# Designing a nanobody against prophage Lp2 protein 24

The target is prophage Lp2 protein 24 from Peptoniphilus.

Target sequence: MIHKIVIKNRLPGMNEVINKNRVNKFAGARLKKETTEMIAWNIKAQMNGKIKNQIDITFKWHCKDKRRDKDNIMSAQKFIFDGLQMAGIIKNDGWNEVRNISHEFLMSGTEMVEIYMQEV

Starting nanobody, numbered sequentially: QVQLVETGGGLVQAGGSLRLSCAASGNIFIHNHQGWFRQAPGKQRELVAAIGTLGGLEYADSVKGRFTISRDNTKGSVYLQMNSLKPEDTAVYYCAAFRLINSRRIQVYWGRGTQVTVSS

In silico complex, binder last:
């Protein structure tokens, strides 16, 4: 069974968190919290229930420009895994819950991410 | 239990404007995130605009510059001013709110939705 979630927002990466911490030592933590909560809210809008089987997960990152390196863009996966847990979709993001992780990058004129979860 | 009631939907010509309102009943003040989601036929429900407890704003990329979310802090009521409407904005618009149950989970409240139809 395959599940799809779409987050139609530009997500911060770890570089943005680091930069916030340079301004204020609590600002990075606040950015993480707010990002995770908004992702959890988006997930609850699009999915019900829990995935009990192990999953393969694919992130399709849509970008407006090339100003951010791919490793920074994909680092937002941490917030998505936390959001999935906060929304109650997965119990954990460990070896038993997640098998393979894949990232794809598209220049599509919008900032968004499509998240595909295939039950193994 | 909080109940959310949307008003202000309807039929409007492309380029026009509408203002949606969301009133809470029961425990009127949810001091958490409030916002608007929409769902077009055959599509997933998507975030349109959100306002956080500290006033932080988030907008879907497709509505930036055209839509404005606001809140009456006295009541916690939420408004969505929609300008320069396009046919692709046609959807059922849902008022929503969430609160943290704990640091690990959220509870989401949804309104019944109001239809917005934008004719070409």
């Amino acid at each position: 069974m395959i599940h799809k979630i779409v987050i139609k927002n530009r997500l911060p990466g770890m570089n943005e968190v680091i930069n916030k911490n340079r301004v204020n030592k609590f600002a990075g933590a606040r950015l993480k919290k707010e990002t995770t909560e908004m992702i959890a809210w988006n997930i609850k809008a699009q999915m019900n229930g829990k995935i009990k089987n192990q999953i393969d997960i694919t992130f399709k990152w849509h970008c407006k420009d090339k100003r951010r390196d791919k490793d920074n863009i994909m680092s937002a996966q941490k917030f998505i895994f936390d959001g999935l847990q906060m929304a109650g979709i997965i119990k954990n993001d460990g070896w038993n819950e997640v098998r393979n992780i894949s990232h794809e990058f598209l220049m599509s004129g919008t900032e968004m991410v499509e998240i595909y979860m295939q039950e193994v | 239990q909080v109940q959310l009631v949307e008003t202000g939907g309807g039929l409007v010509q492309a380029g026009g404007s509408l203002r949606l309102s969301c009133a809470a009943s029961g425990n009127i003040f949810i001091h958490n995130h409030q916002g608007w989601f929409r769902q077009a036929p055959g599509k997933q429900r998507e975030l349109v605009a959100a306002i956080g407890t500290l006033g932080g704003l988030e907008y879907a990329d497709s509505v930036k510059g055209r839509f404005t979310i606001s809140r009456d802090n006295t009541k916690g009521s939420v408004y969505l001013q929609m300008n320069s409407l396009k046919p692709e904005d046609t959807a059922v618009y849902y008022c929503a709110a969430f609160r943290l149950i704990n640091s690990r989970r959220i509870q989401v409240y949804w309104g019944r939705g109001t239809q917005v139809t934008v004719s070409s």

Every structure and outcome here comes from computation, with no experiment behind it.

## CDR3 and its partner loops

What does G35T + Y59S + R104G do to the starting design?

Prediction: It destabilizes the complex. In the starting design, the binder's Gly35 (CDR1) and Arg104 (CDR3) only graze the target, at Trp41 and Gln85/Met86 respectively, while its Tyr59 (CDR2) makes a backbone hydrogen bond to target Asn9. The candidate has no reliable pose, so the cause is unclear. The starting design remains the template, on which further replacements are made.

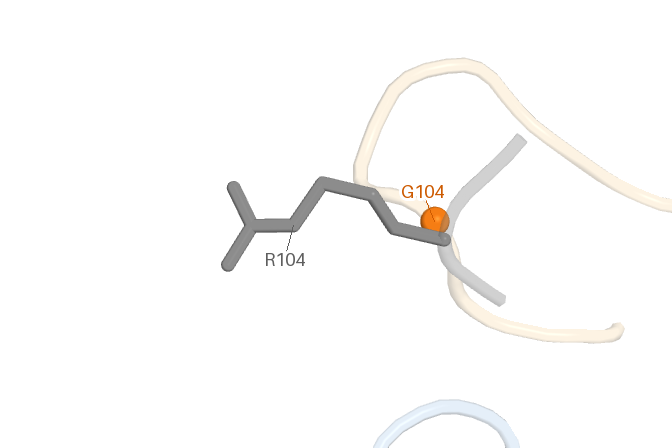
R104G, with no target residue near enough to draw; close-ups show old side chains in gray, new ones in orange and target residues in blue. Only one of the repeated predictions is pictured each time, with dashes for its possible hydrogen bonds; the discussion ignores those that don't recur across predictions.

How does G52F + L57T + F98Y fare?

Prediction: The modelled interaction gets much stronger. In CDR3, Tyr98 keeps phenylalanine's packing against target Glu37 and Trp41 and adds a hydrogen bond to Glu37, as its hydroxyl allows. In CDR2, Phe52 brushes target Glu34, which glycine did not reach, and position 57 stays out of contact. The binder's Ile106 gains packing on Trp41, while its Glu58 lets go of target Asn9. The new hydrogen bond is a plausible contributor, though no replacement is tested alone. This candidate becomes the template.

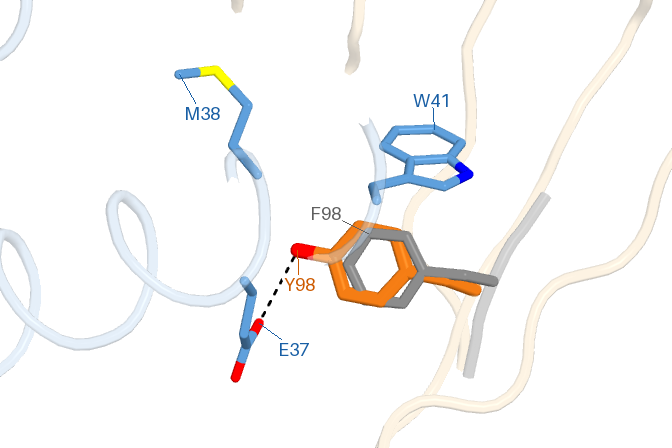
F98Y beside target Glu37, Met38 and Trp41.

What follows from R105L + V108A in CDR3?

Prediction: The calculation strongly disfavors the pair. The template's Arg105 hydrogen bonds to the backbone of target Gln85 and lies against Met86 and Gly88, and its Val108 rests on target Trp41 and Lys44. No dependable pose emerges. Leucine's side chain cannot hydrogen bond and alanine covers less surface than valine, so either could be costly.

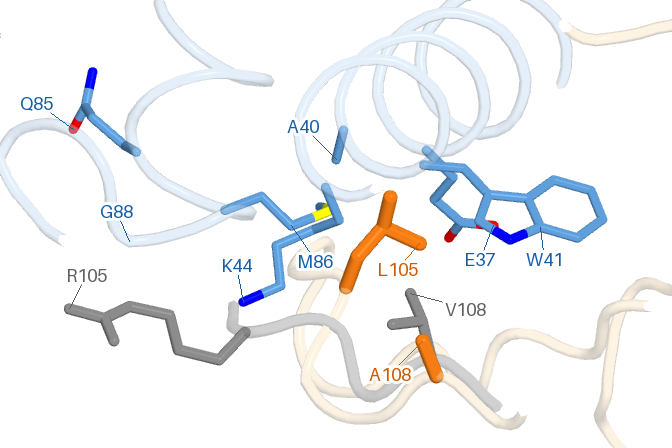
R105L + V108A laid onto the template's pose, near target Trp41, Lys44, Gln85 and Met86.

## Around the target's Trp41 and Met86

Does H33T + Q34M in CDR1 change the picture?

Prediction: The pair stabilizes the complex. The binder's His33 only skims target Glu37 and Trp41, whereas Thr33 settles against Trp41, perhaps because a compact, branched side chain fits better beside the ring. Binder position 34 remains marginal to Trp41 as methionine. Elsewhere, the binder's Leu54 meets target Arg30 and its Asp61 forms a salt bridge with target Lys64, while some framework contacts lapse. Both replacements enter the template.

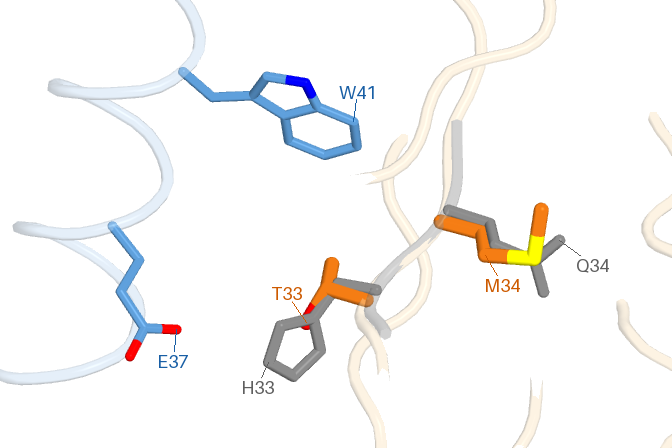
H33T + Q34M with target Glu37 and Trp41.

What is the effect of F52N + L100Y + R104I?

Prediction: The effect is strongly negative. The template's Phe52 now lies against target Glu34, its Leu100 fits against target Glu37 and Met86, and its Arg104 is peripheral. The candidate cannot be placed with confidence. Asparagine gives up an aromatic surface and tyrosine may crowd the leucine's site, but these are inferences.

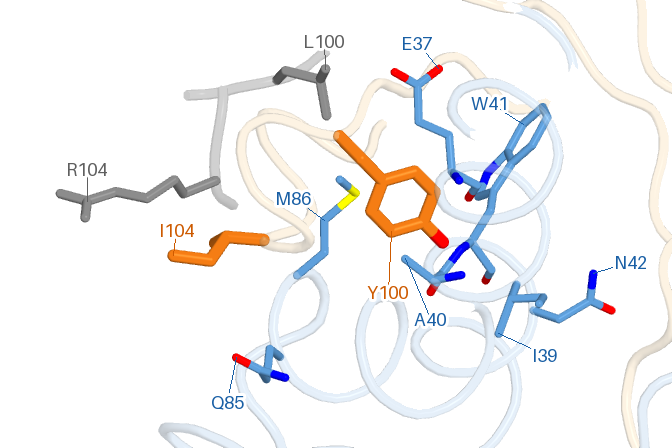
L100Y + R104I laid onto the template's pose, near target Glu37, Trp41, Gln85 and Met86.

What about R105K + I106L in CDR3?

Prediction: The pair is tolerated, with no clear change. The binder's Lys105 loses arginine's hydrogen bond to target Gln85 and only grazes Met86. Its Leu106 loses isoleucine's contact with target Lys44 but keeps Ala40, Trp41 and Met86, including a backbone hydrogen bond to Met86. Framework contacts gained at target Lys4 and Lys8 may compensate. The template is unchanged.

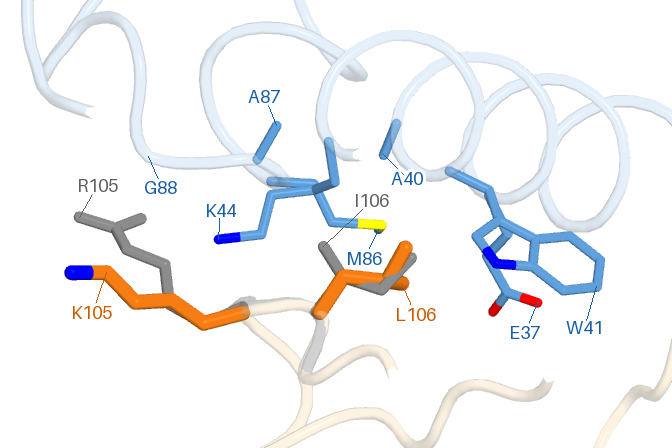
I106L + R105K among target Ala40, Trp41, Lys44 and Met86.

How does the complex respond to S103G alone?

Prediction: This CDR3 replacement is severely damaging. The binder's Ser103 has no lasting contact with the target, yet the glycine candidate yields no trustworthy pose. Contacts do not explain this. Glycine's flexibility may unsettle the loop that presents the binder's Leu100, Arg105 and Ile106.

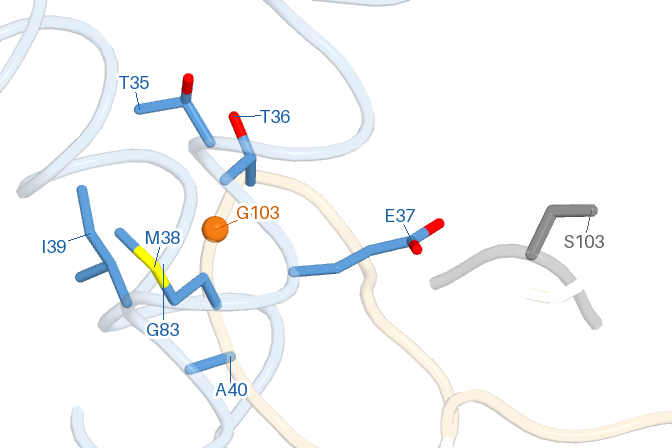
S103G laid onto the template's pose, near target Thr36, Glu37 and Ala40.

What does G35D + E58D + R104E bring?

Prediction: The complex is greatly destabilized, and no reliable pose remains. In the template, Gly35 sits at the edge of target Trp41, Glu58 leans on target Met38, and Arg104 brushes target Gln85 and Met86. Aspartate at 35 may bury a charge beside the tryptophan, aspartate at 58 has less reach, and glutamate at 104 reverses a charge. Their effects cannot be separated.

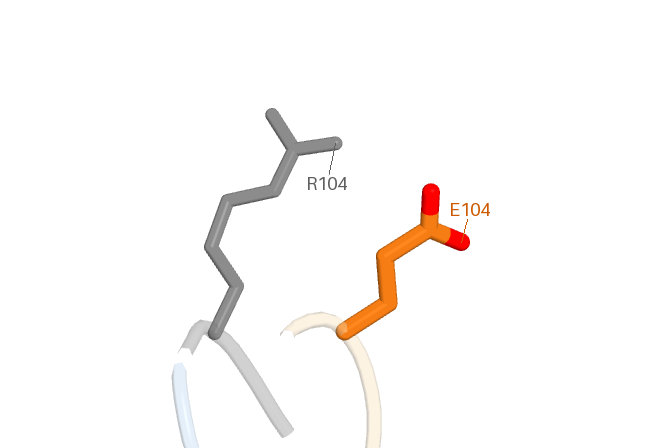
R104E laid onto the template's pose, with no target residue close enough to draw.

Where does M34T + I106L + V108M lead?

Prediction: The modelled interaction gets much weaker. The binder's Thr34 still grazes target Trp41, and its Met108 meets Trp41 and Lys44 as valine does. However, Leu106 loses Lys44 and the backbone hydrogen bond to target Met86, while the binder's Arg105 and Leu100 release target Gln85 and Glu37 respectively. Since I106L is tolerated alongside R105K, the longer Met108 or the change at binder position 34 may be displacing CDR3.

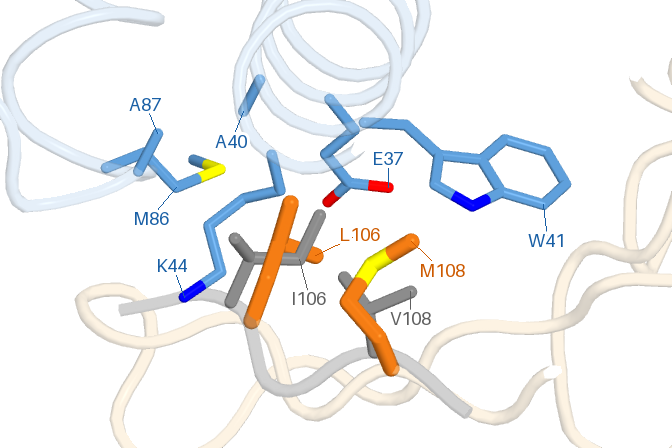
I106L + V108M against target Ala40, Trp41, Lys44 and Met86.

## CDR2 and the nearby target surface

What happens with Y59D?

Prediction: The effect is neutral. Tyrosine and aspartate alike make only glancing contact with target Asn9, and the salt bridge from binder Asp61 to target Lys64 disappears without evident cost. This edge of the interface seems permissive. The template keeps Tyr59.

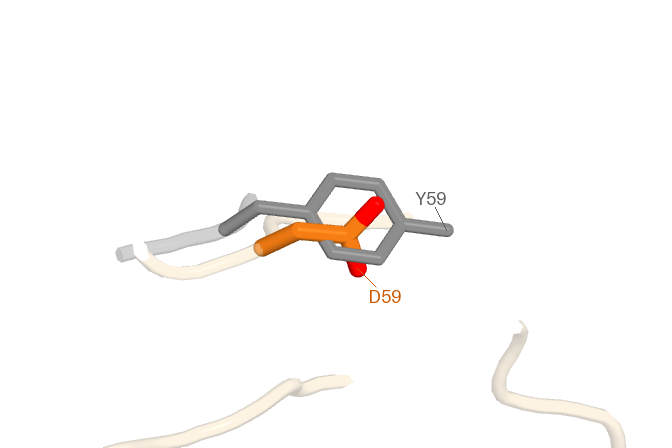
Y59D, with no target residue within drawing range.

How does F29S + H31F + E58R compare with the template?

Prediction: The calculation rates them about equally. Binder positions 29 and 31, in CDR1, stay clear of the target before and after. The binder's Arg58 trades glutamate's contact with target Met38 for packing on Glu34 and a hydrogen bond to Thr35. Contacts with target Arg30 and Lys64 lapse as framework packing grows, so gains and losses may cancel. Nothing is carried forward.

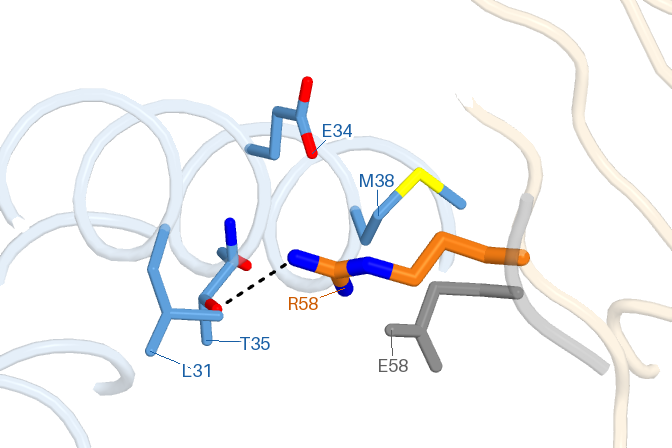
E58R near target Leu31, Glu34, Thr35 and Met38.

What does G56T do by itself?

Prediction: The replacement is advantageous. The binder's Gly56 makes no persistent contact, while Thr56 hydrogen bonds to target Arg30 and nestles against Glu34. Threonine's hydroxyl and methyl group seem well suited to this charged stretch of helix. The framework also gains contacts, including a backbone hydrogen bond between binder Asp61 and target Lys8. This candidate becomes the template.

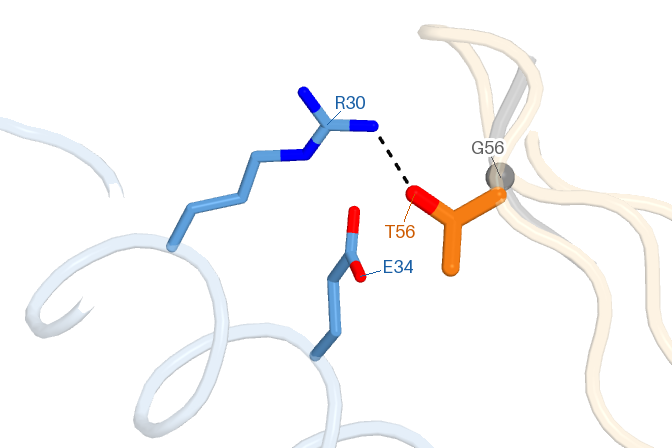
G56T next to target Arg30 and Glu34.

## The target's helical face

What comes of M34V + F52N + I106E?

Prediction: The combination is heavily disfavored and has no credible pose. The template's Met34 is marginal to target Trp41, its Phe52 covers target Glu34, and its Ile106 sits among target Ala40, Trp41, Lys44 and Met86. A glutamate in that largely nonpolar site is probably costly, although the other replacements may contribute.

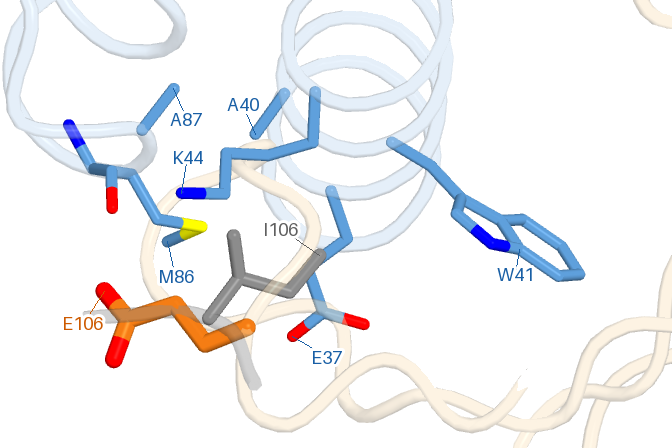
I106E laid onto the template's pose, among target Ala40, Trp41, Lys44 and Met86.

How does F52N + A96I turn out?

Prediction: The pair is highly damaging, leaving the pose uncertain. The binder's Ala96, at the base of CDR3, lies against target Trp41, where isoleucine may not fit. The phenylalanine that meets target Glu34 is also removed. Every candidate carrying F52N fares badly, which casts suspicion on it without isolating it.

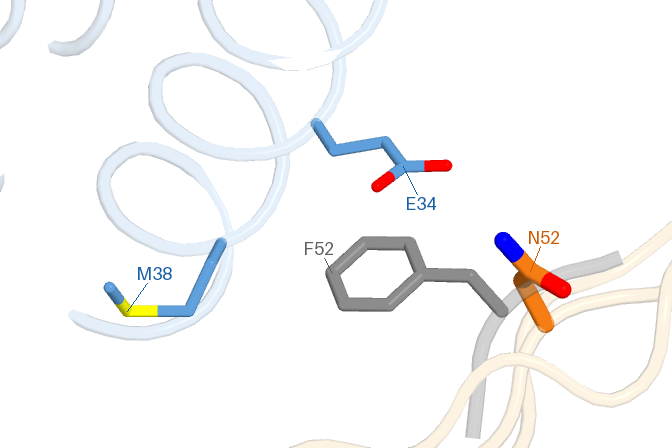
F52N near target Glu34 and Met38.

What is the result of L54G + T56S + E58I in CDR2?

Prediction: These replacements are tolerated, without a clear gain. The binder's Gly54 loses leucine's contact with target Arg30, its Ser56 hydrogen bonds to target Glu34 instead of Arg30, and its Ile58 rests on target Met38 as glutamate does. Some framework contacts with target Lys8 and Glu111 fade. A small hydroxyl side chain at 56 can apparently use either charged partner. The template stands.

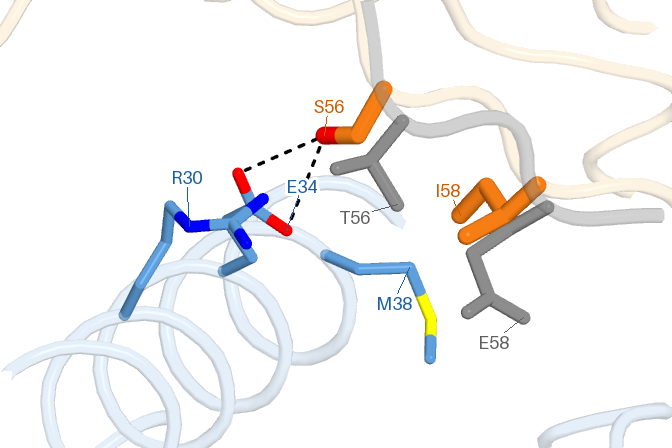
T56S + E58I with target Arg30, Glu34 and Met38.

What does the calculation make of G35R + I106P?

Prediction: The pair sharply destabilizes the complex, and no pose can be trusted. Arginine may be too large for the site of the binder's Gly35, beside target Trp41. Proline at binder position 106 lacks a backbone NH and restricts the loop, which could disrupt both isoleucine's packing and its backbone hydrogen bond to target Met86.

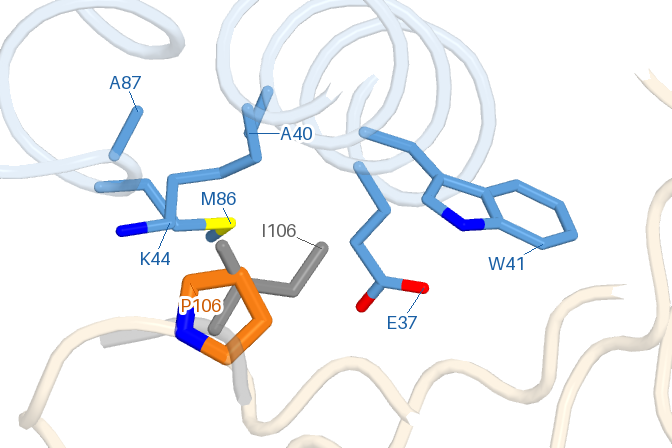
I106P laid onto the template's pose, near target Ala40, Trp41, Lys44 and Met86.

## What this target wants from a binder

The best design carries H33T + Q34M + G52F + G56T + L57T + F98Y and is predicted to form a much more stable complex than the start.

Its sequence: QVQLVETGGGLVQAGGSLRLSCAASGNIFIHNTMGWFRQAPGKQRELVAAIFTLGTTEYADSVKGRFTISRDNTKGSVYLQMNSLKPEDTAVYYCAAYRLINSRRIQVYWGRGTQVTVSS

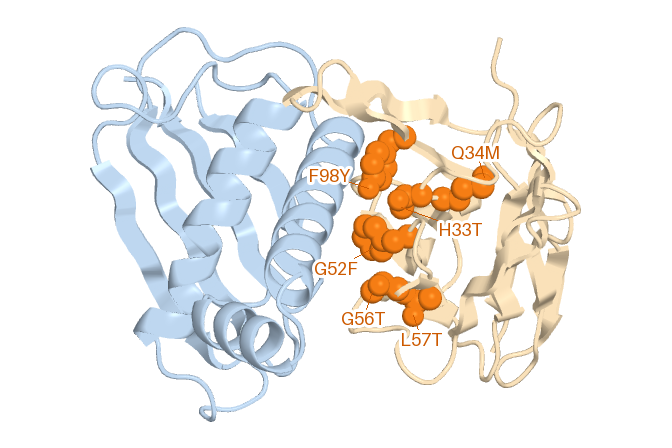
The whole final complex, with the target pale blue, the binder pale orange and side chains that differ from the start as orange spheres.

The predictions favor close packing around target Trp41, supplied by the binder's Thr33, Phe37, Ala96, Tyr98, Ile106 and Val108. Binder position 98 suits an aromatic ring that can also hydrogen bond to target Glu37. Position 106 suits a branched nonpolar side chain, with its backbone free to pair with target Met86. Leu100 and Arg105 complete this CDR3 patch, although lysine at 105 is tolerated alongside Leu106.

In CDR2, the calculation favors keeping Phe52 against target Glu34 and a small hydroxyl side chain at 56, where threonine gives the only gain traced to a single replacement. Binder positions 29, 31, 54, 58 and 59 appear more forgiving, as do the framework contacts with target Lys8 and Lys64.

The clearest thing to avoid is glycine at binder position 103, predicted to be damaging on its own. The predictions also argue against replacing the binder's Gly35, Arg104 or Val108, and against asparagine at 52, larger residues at 96 or 100, leucine at 105, and glutamate or proline at 106, though these warnings all rest on combined replacements.